The target was a hemerythrin-like domain-containing protein from Actinomycetes: MPAVPDRLAAWGQQLVETHDRLRDELDRLLDELDETSALTPDLRSHCVAFCGAVGRHHTSEDGTAFPALAAQYPELQDTLDGLARDHHVVAGILQSIDAVLTGSDDLAQARSDIDGLAAILESHFRWEERAIVAALDGLAEPGLTAERLFGREV

The starting design was a 75-residue minibinder: DKEKKILIKSFKYILKREKDKEKKFLIKKIIEFIKDGEKSKDVEEYLKISDKLFKNYTPTFLKENLKDYILKLAQ

The predicted pose of the binder on its target:
Amino acid sequence: MPAVPDRLAAWGQQLVETHDRLRDELDRLLDELDETSALTPDLRSHCVAFCGAVGRHHTSEDGTAFPALAAQYPELQDTLDGLARDHHVVAGILQSIDAVLTGSDDLAQARSDIDGLAAILESHFRWEERAIVAALDGLAEPGLTAERLFGREV
Amino acid sequence: DKEKKILIKSFKYILKREKDKEKKFLIKKIIEFIKDGEKSKDVEEYLKISDKLFKNYTPTFLKENLKDYILKLAQ
Repeated sequence: MPAVPDRLAAWGQQLVETHDRLRDELDRLLDELDETSALTPDLRSHCVAFCGAVGRHHTSEDGTAFPALAAQYPELQDTLDGLARDHHVVAGILQSIDAVLTGSDDLAQARSDIDGLAAILESHFRWEERAIVAALDGLAEPGLTAERLFGREV
Repeated sequence: DKEKKILIKSFKYILKREKDKEKKFLIKKIIEFIKDGEKSKDVEEYLKISDKLFKNYTPTFLKENLKDYILKLAQ
């Protein structure tokens, strides 16, 4: 319960943990897609919830984590701008998946799109972690939480 | 060799969505490079192809991950 002191000082570790939760959920989602013969309502709901979690994660980074990093480390601005632009690529993929999930029963297309999302997210997570984990560990701004920085729900 | 697989899959997915013929050609050449794994003989050529593709191209994660991969091969 109160893991607050040392873990709050390690925001880079919290980013990795947030990404690991998304990695694990995505793996489970892909397993479900491989084990079904149809896009059931429960599976659609799971896909939508996952895409929402990714979207919230990137929105929180763009709105809180990246501005906090830029304020403390102005030399990272170009890197942070690139990461934010990469979030637009992911957002486009999420929109395409949403269109398939709301507009069709096409399991094969949904599976293919989510598999593509998985590859893109892993590439993005690896680069982001290399780029900003150390800087996140050095953040001194008070009043930050994992929810505000990374969109992680309790 | 998980990084290799992730890069190939990422570039294949981007290729599927790309509409510009010149960019598609460059992405295909990059996928060939990653699959082939040729070392010093091919590195300069693929650095030139990479530079040409990424001059005005996002996503930056592909650029940076490919650069990292190429550097590990060229050492």

The site lay on target helices, between Gly82 and Arg130, so residues numbered above 75 are always the target's. It combined hydrophobic side chains (Val89, Ile93, Ile120, Trp127) with charged ones (Asp86, Asp115, Glu122, Arg126, Arg130). The binder met it mainly with helices 1 and 4. All structures and binding outcomes here are predictions from modeling, not measurements. Each round mutated the best design so far, called the parent.

## Round 1: Glu64Phe + Asp68Trp

In helix 4, Glu64 lay against target Trp127 and Asp68 against Arg130. The sequence containing both mutations was predicted to bind more loosely. The aromatic rings kept the same partners, so their bulk apparently bought nothing, even with a new salt bridge from binder Glu3 to Arg126.

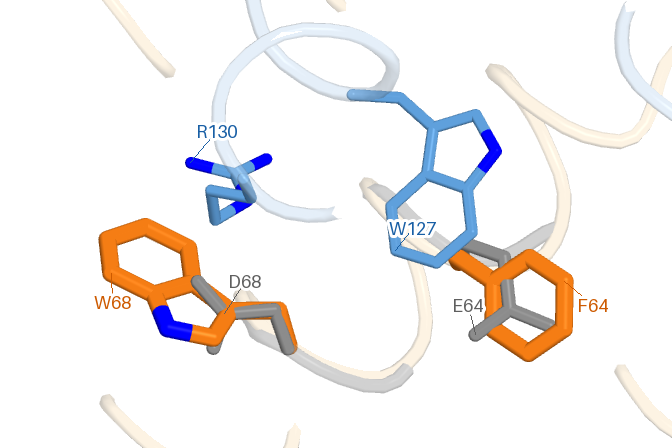
Glu64Phe + Asp68Trp by Trp127 and Arg130, with old side chains gray, new ones orange and target residues blue. Only one of the repeated predictions is pictured each time, with dashes for its possible hydrogen bonds; the description keeps to bonds found in a majority of the models.

## Round 2: Lys9Arg + Glu64Arg

Lys9, in helix 1, formed a salt bridge with target Asp115, and Glu64 touched Trp127. Basically, this pair pushed predicted binding downward. Arg9 kept the bridge and added Ala119, while Arg64 stayed on Trp127. A positive charge near target Arg130 may have been unwelcome.

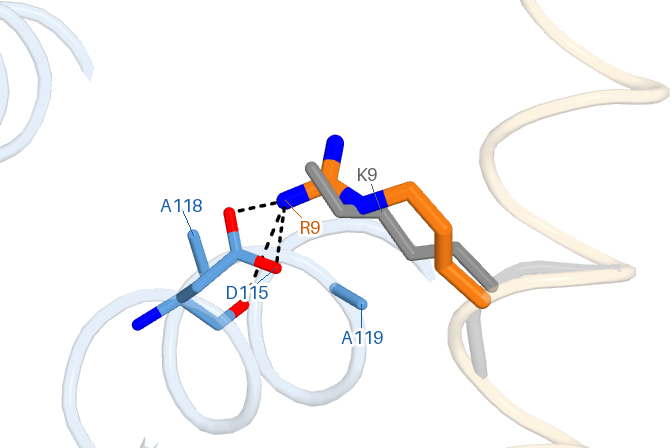
Lys9Arg with Asp115, Ala118 and Ala119.

## Round 3: Thr60Asn + Phe61Arg

Thr60 and Phe61, starting helix 4, both hydrogen-bonded to target Asp86, and Phe61 also nestled against Ile120, Ser123, His124 and Trp127. The predicted outcome, relative to the parent, was a large loss. The binder could not be placed reliably, probably because a largely hydrophobic pocket accommodates a charge poorly.

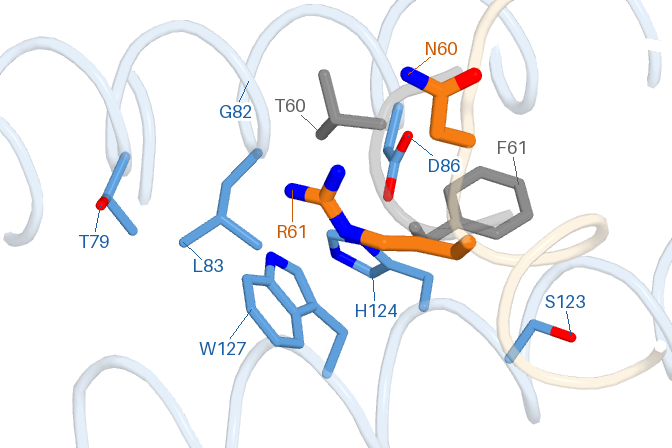
Thr60Asn + Phe61Arg near Asp86, His124 and Trp127.

## Round 4: Thr60Ser + Phe61Lys

The same two residues changed, Thr60 on Asp86 and Phe61 in its pocket. This sequence was predicted to bind far more loosely. Again no trustworthy arrangement emerged. Both rounds had replaced the ring with a cation, making that the likeliest cause.

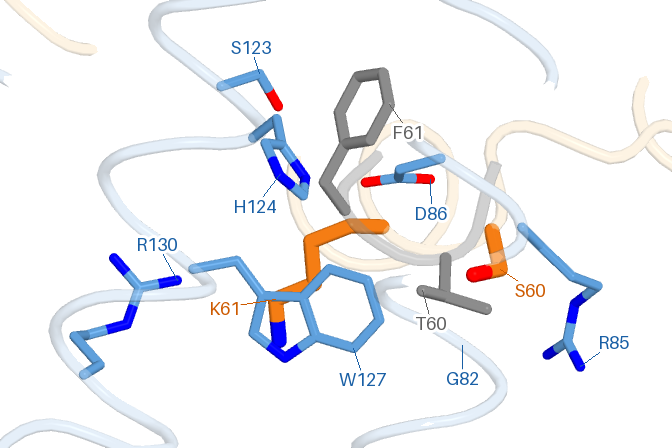
Thr60Ser + Phe61Lys near Asp86, His124 and Trp127.

## Round 5: Lys9Ala + Glu64Val

Lys9 paired with target Asp115, and Glu64 rested on Trp127. The mutations pushed predicted binding downward. Val64 still reached Trp127, but Ala9 only grazed Ala119. The missing salt bridge was a plausible cost, although Glu64 had gone too.

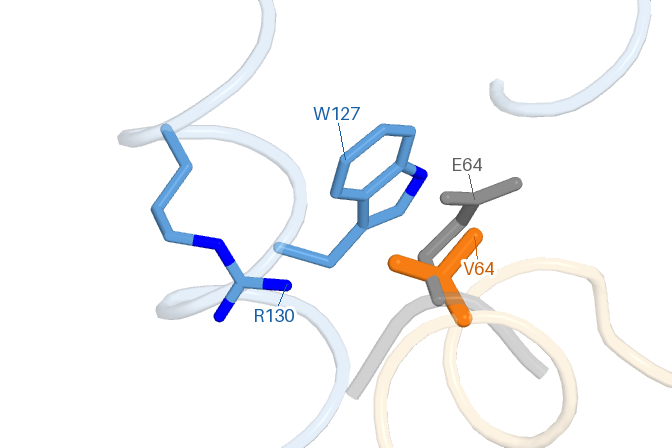
Glu64Val with Trp127 and Arg130.

## Round 6: Pro59Met + Thr60Ser

Pro59, in the loop before helix 4, touched target Val89, while Thr60 bonded to Asp86. The predicted outcome was a gain, and this design became the parent. Met59 remained on Val89. Ser60 kept the Asp86 bonds and added hydrogen bonds to Trp127 and the Gly82 backbone. Its smaller size may have allowed a closer fit, though methionine could also have contributed. Serine's success here pointed further toward Phe61Lys as the trouble in round 4.

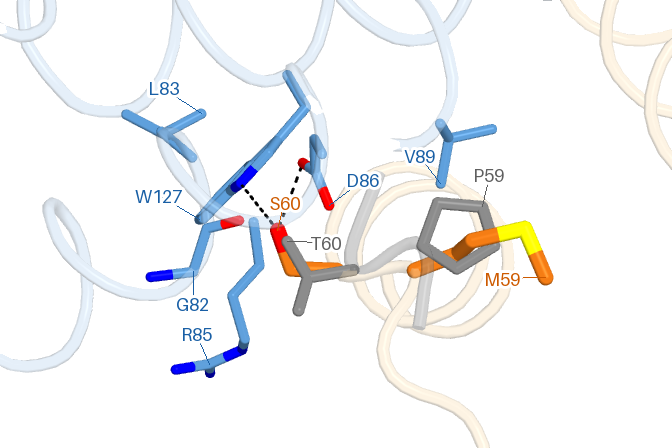
Pro59Met + Thr60Ser with Gly82, Asp86, Val89 and Trp127.

## Round 7: Ile6Tyr + Ile14Met

In helix 1, Ile6 leaned on target Glu122 and Ile14 brushed Ile120. The sequence containing these mutations was predicted to bind far more loosely. Tyr6 still met Glu122, while Met14 had no lasting contact. Such small contact changes did not explain so large a drop.

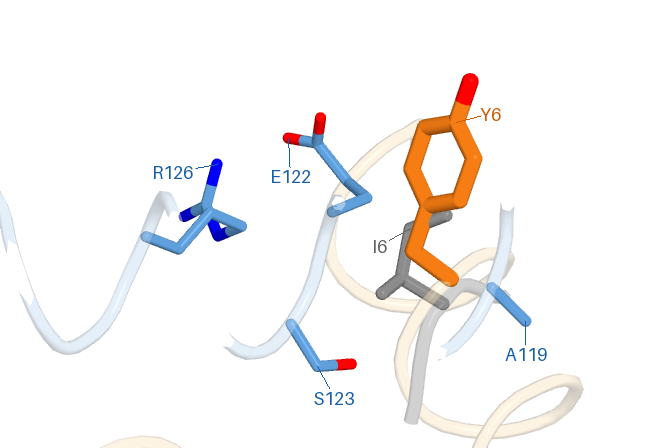
Ile6Tyr with Glu122, Ser123 and Arg126.

## Round 8: Leu62Phe + Glu64Gly

Leu62, in helix 4, skimmed target Ser123, while Glu64 touched Trp127 and bonded through backbone to Arg130. This pair pushed predicted binding sharply downward. Phe62 reached Ile120, but Gly64 nearly lost both partners. Glycine offers no side chain for packing and may also have loosened the helix.

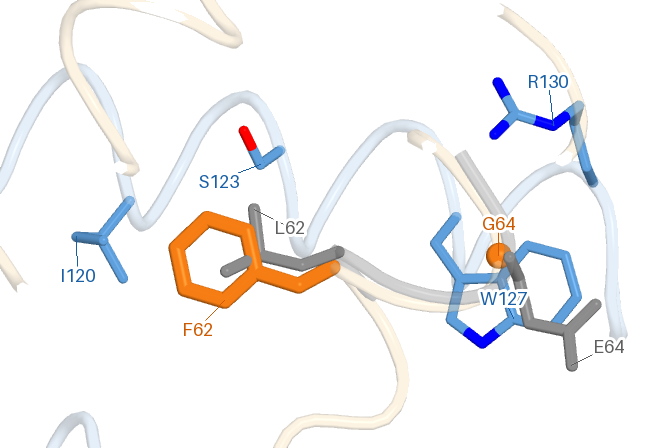
Leu62Phe + Glu64Gly with Ile120, Ser123, Trp127 and Arg130.

## Round 9: Ile6Arg + Ser10Asn

Ile6 touched target Glu122, and Ser10, a turn along helix 1, hydrogen-bonded to the Ala119 backbone. The predicted outcome was a large loss. Arg6 sat close to the like-charged Arg126. Asn10 kept the bond and added Ile120 and Ser123, but may have crowded a spot where the helices approached closely.

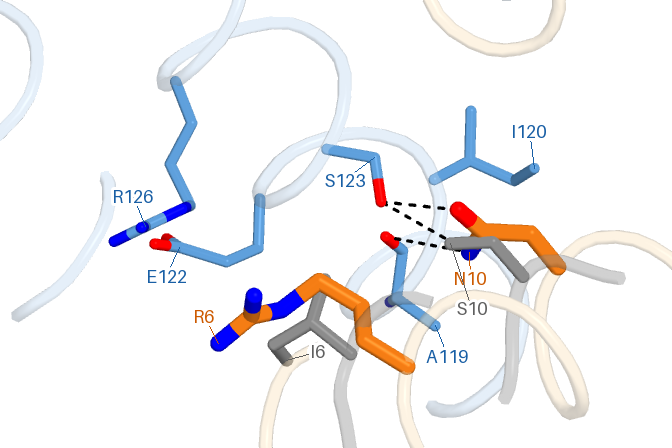
Ile6Arg + Ser10Asn with Ala119, Ile120, Glu122, Ser123 and Arg126.

## Round 10: Tyr13Phe + Ile34Leu

Tyr13, in helix 1, lay on target Ile93, Gly116 and Ile120, whereas Ile34, in helix 2, was off the interface. The new sequence was predicted to bind more tightly and became the parent. Phe13 kept all three partners, Leu34 gained none, and binder Arg17 acquired a hydrogen bond to Ser96. Removing a hydroxyl probably suited this nonpolar patch, though the mutations were not tested separately.

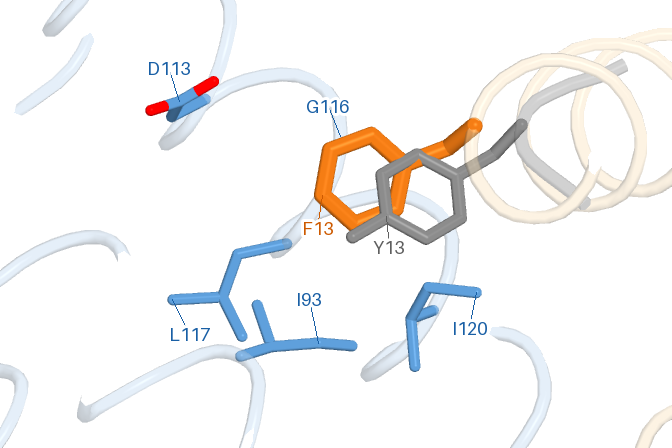
Tyr13Phe with Ile93, Gly116 and Ile120.

## Round 11: Ser10Glu + Met59Ile

Ser10 bonded to the target's Ala119 backbone, and Met59 covered Val89. Basically, the pair pushed predicted binding far downward. Ile59 stayed on Val89. Glu10 bonded to Ser123 instead of Ala119, and Phe61 lost its backbone bond to Asp86. A larger, charged residue at position 10 may have shifted the whole binder.

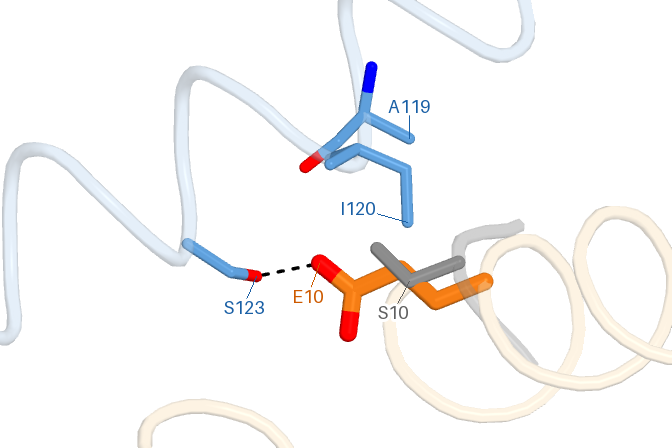
Ser10Glu with Ala119, Ile120 and Ser123.

## Round 12: Arg17Tyr + Glu64Lys

Arg17, in helix 1, touched target Ile93 and bonded to Ser96, while Glu64 lay on Trp127. The predicted outcome against the parent was a large loss. Tyr17 traded both partners for a hydrogen bond to Asp113, and Lys64 stayed on Trp127. The lost contacts and a cation near Arg130 may both have hurt.

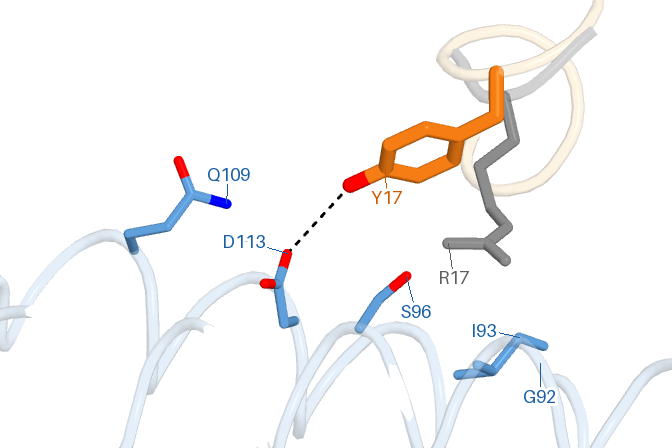
Arg17Tyr with Ile93, Ser96 and Asp113.

## Round 13: Ser10Asp + Phe13Leu

Ser10 held the target's Ala119 backbone, and Phe13 spanned Ile93, Gly116 and Ile120. This sequence was predicted to bind far more loosely. Asp10 bonded to Ser123 instead, and Leu13 no longer reached Ile93. Every Ser10 replacement had been larger and had accompanied a steep drop, suggesting limited room.

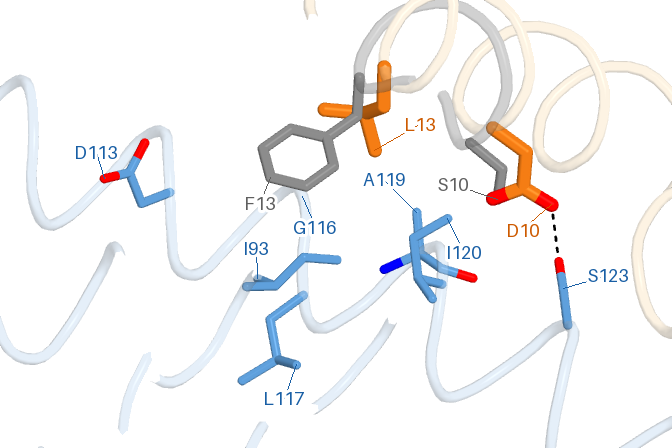
Ser10Asp + Phe13Leu with Ile93, Ala119, Ile120 and Ser123.

## Round 14: Glu3Gln + Arg17Tyr

Glu3, early in helix 1, grazed target Arg126, and Arg17 met Ile93 and Ser96. These mutations pushed predicted binding downward. Gln3 made only glancing contacts, and Tyr17 merely brushed Asp113. As in round 12, the rigid ring seemed a poor substitute for arginine's flexible reach.

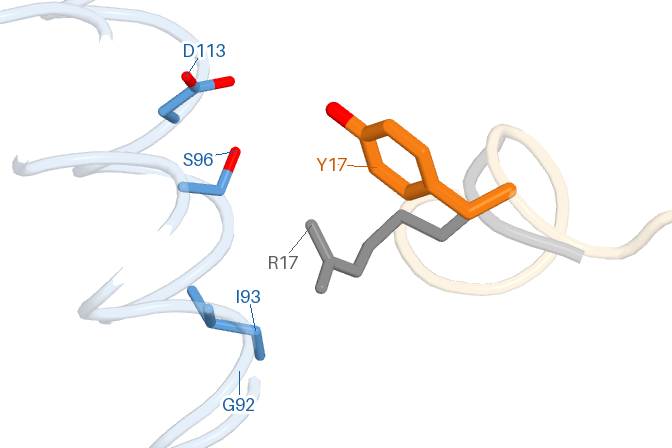
Arg17Tyr with Ile93, Ser96 and Asp113.

## Round 15: Lys2Phe + Leu62Ser

Lys2, in helix 1, sat near the like-charged target Arg126, and Leu62 skimmed Ser123. The predicted outcome was a loss. Phe2 removed that repulsion and touched Glu122, while Ser62 left the interface. Leucine may have been supporting the binder's own packing.

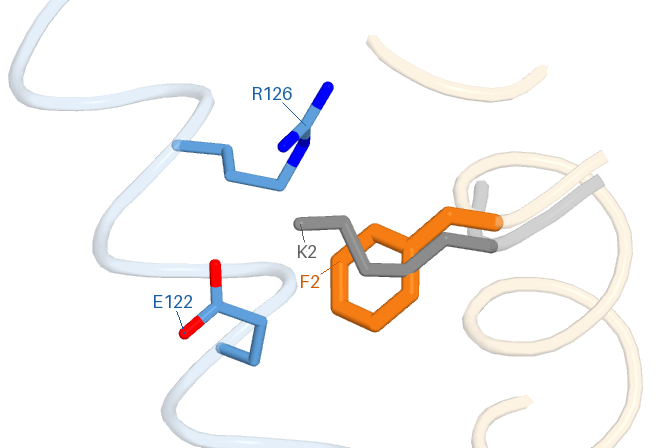
Lys2Phe with Glu122 and Arg126.

## Round 16: Asn56Lys + Tyr57Leu

Neither Asn56, ending helix 3, nor Tyr57, in the following loop, had a lasting target contact. The sequence containing both mutations was predicted to bind more tightly and became the parent. The new residues also stayed clear of the target, while binder Lys16 bonded to Ser112. Any benefit was presumably indirect, perhaps through the loop leading to helix 4.

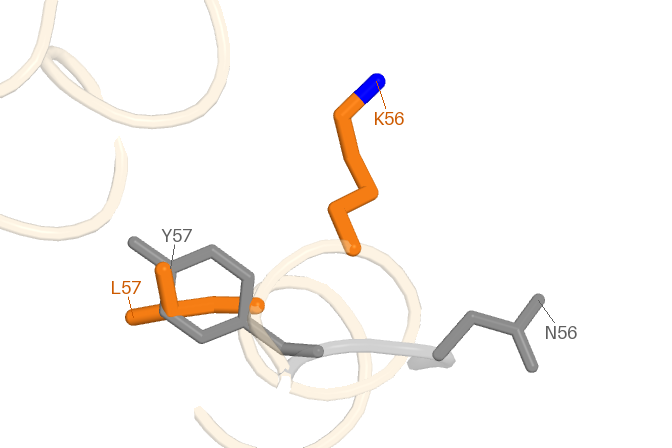
Asn56Lys + Tyr57Leu, with the old binder laid onto the new pose and no target residue close enough to draw.

## Round 17: Lys2Arg + Lys4Arg

In helix 1, Lys2 grazed target Arg126 and Lys4 made no lasting contact. The pair pushed predicted binding downward. Arg2 formed a salt bridge with Glu122 but lay close to Arg126, Arg4 touched nothing steadily, and the Lys16 bond to Ser112 disappeared. These costs may have outweighed the new bridges, including one from Glu3 to Arg126.

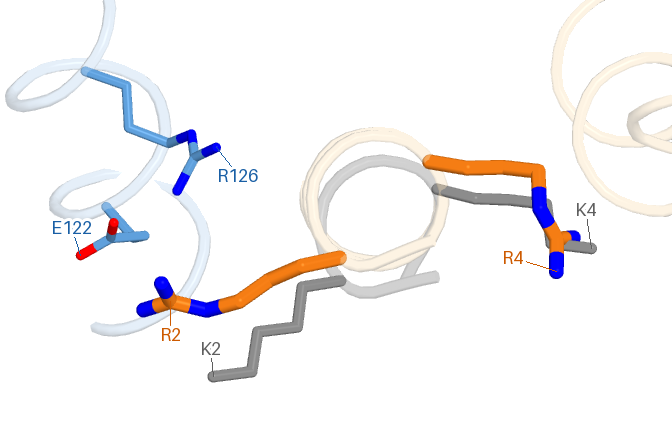
Lys2Arg + Lys4Arg with Glu122 and Arg126.

## Round 18: Lys23Ile + Asp68Phe

Lys23, in helix 2, was off the interface, and Asp68 lay against target Arg130. The predicted outcome was a wash, so the parent stayed. Ile23 gained no partner, and Phe68 took over the Arg130 contact, apparently without advantage.

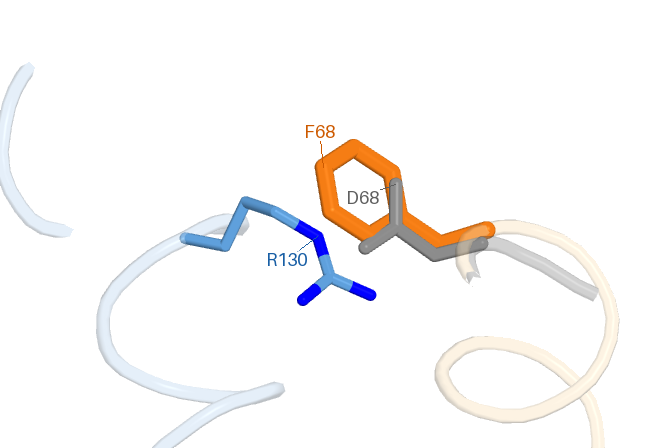
Asp68Phe with Arg130.

## Round 19: Lys41Gln + Asp68Phe

Lys41, in a loop, had no lasting target contact, and Asp68 again met Arg130. This sequence was predicted to bind about as tightly as the parent, which was kept. Gln41 stayed off the target and Phe68 rested on Arg130, again suggesting a tolerant position.

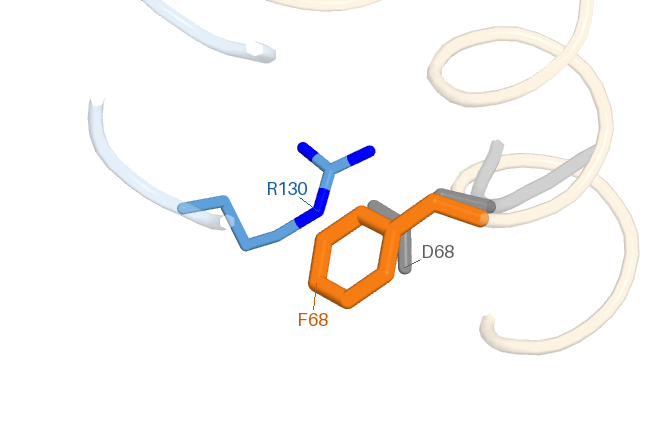
Asp68Phe beside Arg130.

## The design and its target

The best design came from round 16. It carried Tyr13Phe + Ile34Leu + Asn56Lys + Tyr57Leu + Pro59Met + Thr60Ser, had a confidently modeled interface, and was predicted to bind far more tightly than the start.

Its sequence was: DKEKKILIKSFKFILKREKDKEKKFLIKKIIEFLKDGEKSKDVEEYLKISDKLFKKLTMSFLKENLKDYILKLAQ

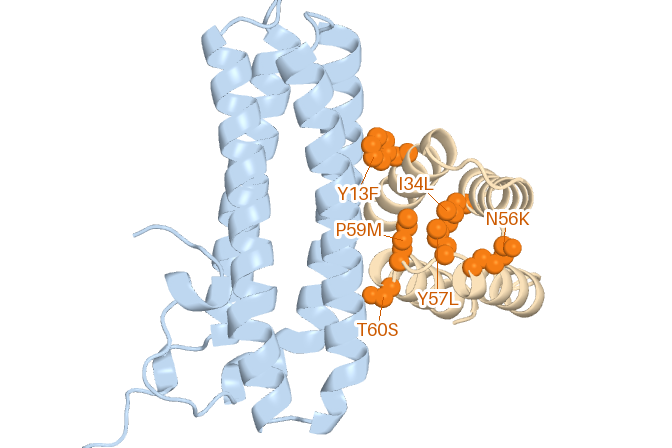
The final complex, with the target pale blue, the binder pale orange and side chains changed from the start as orange spheres.

The predictions favored two aromatic anchors on the binder: Phe61 among target Ile120, His124 and Trp127, and Phe13 across Ile93, Gly116 and Ile120. They also favored small hydroxyl side chains where the chains came close, Ser10 at Ala119 and Ser60 at Asp86, with Met59 covering Val89. Around these, the preferred designs kept Ile6 against Glu122, Lys9 paired with Asp115, Arg17 near Ser96 and Glu64 on Trp127. Position 68 accepted aspartate or phenylalanine.

The modeling argued against a cation at position 61, larger residues at 10, replacing Glu64, and arginine close to target Arg126. Because mutations came in pairs, these preferences remain inferences, but extra bulk or an added salt bridge was no guarantee of tighter predicted binding.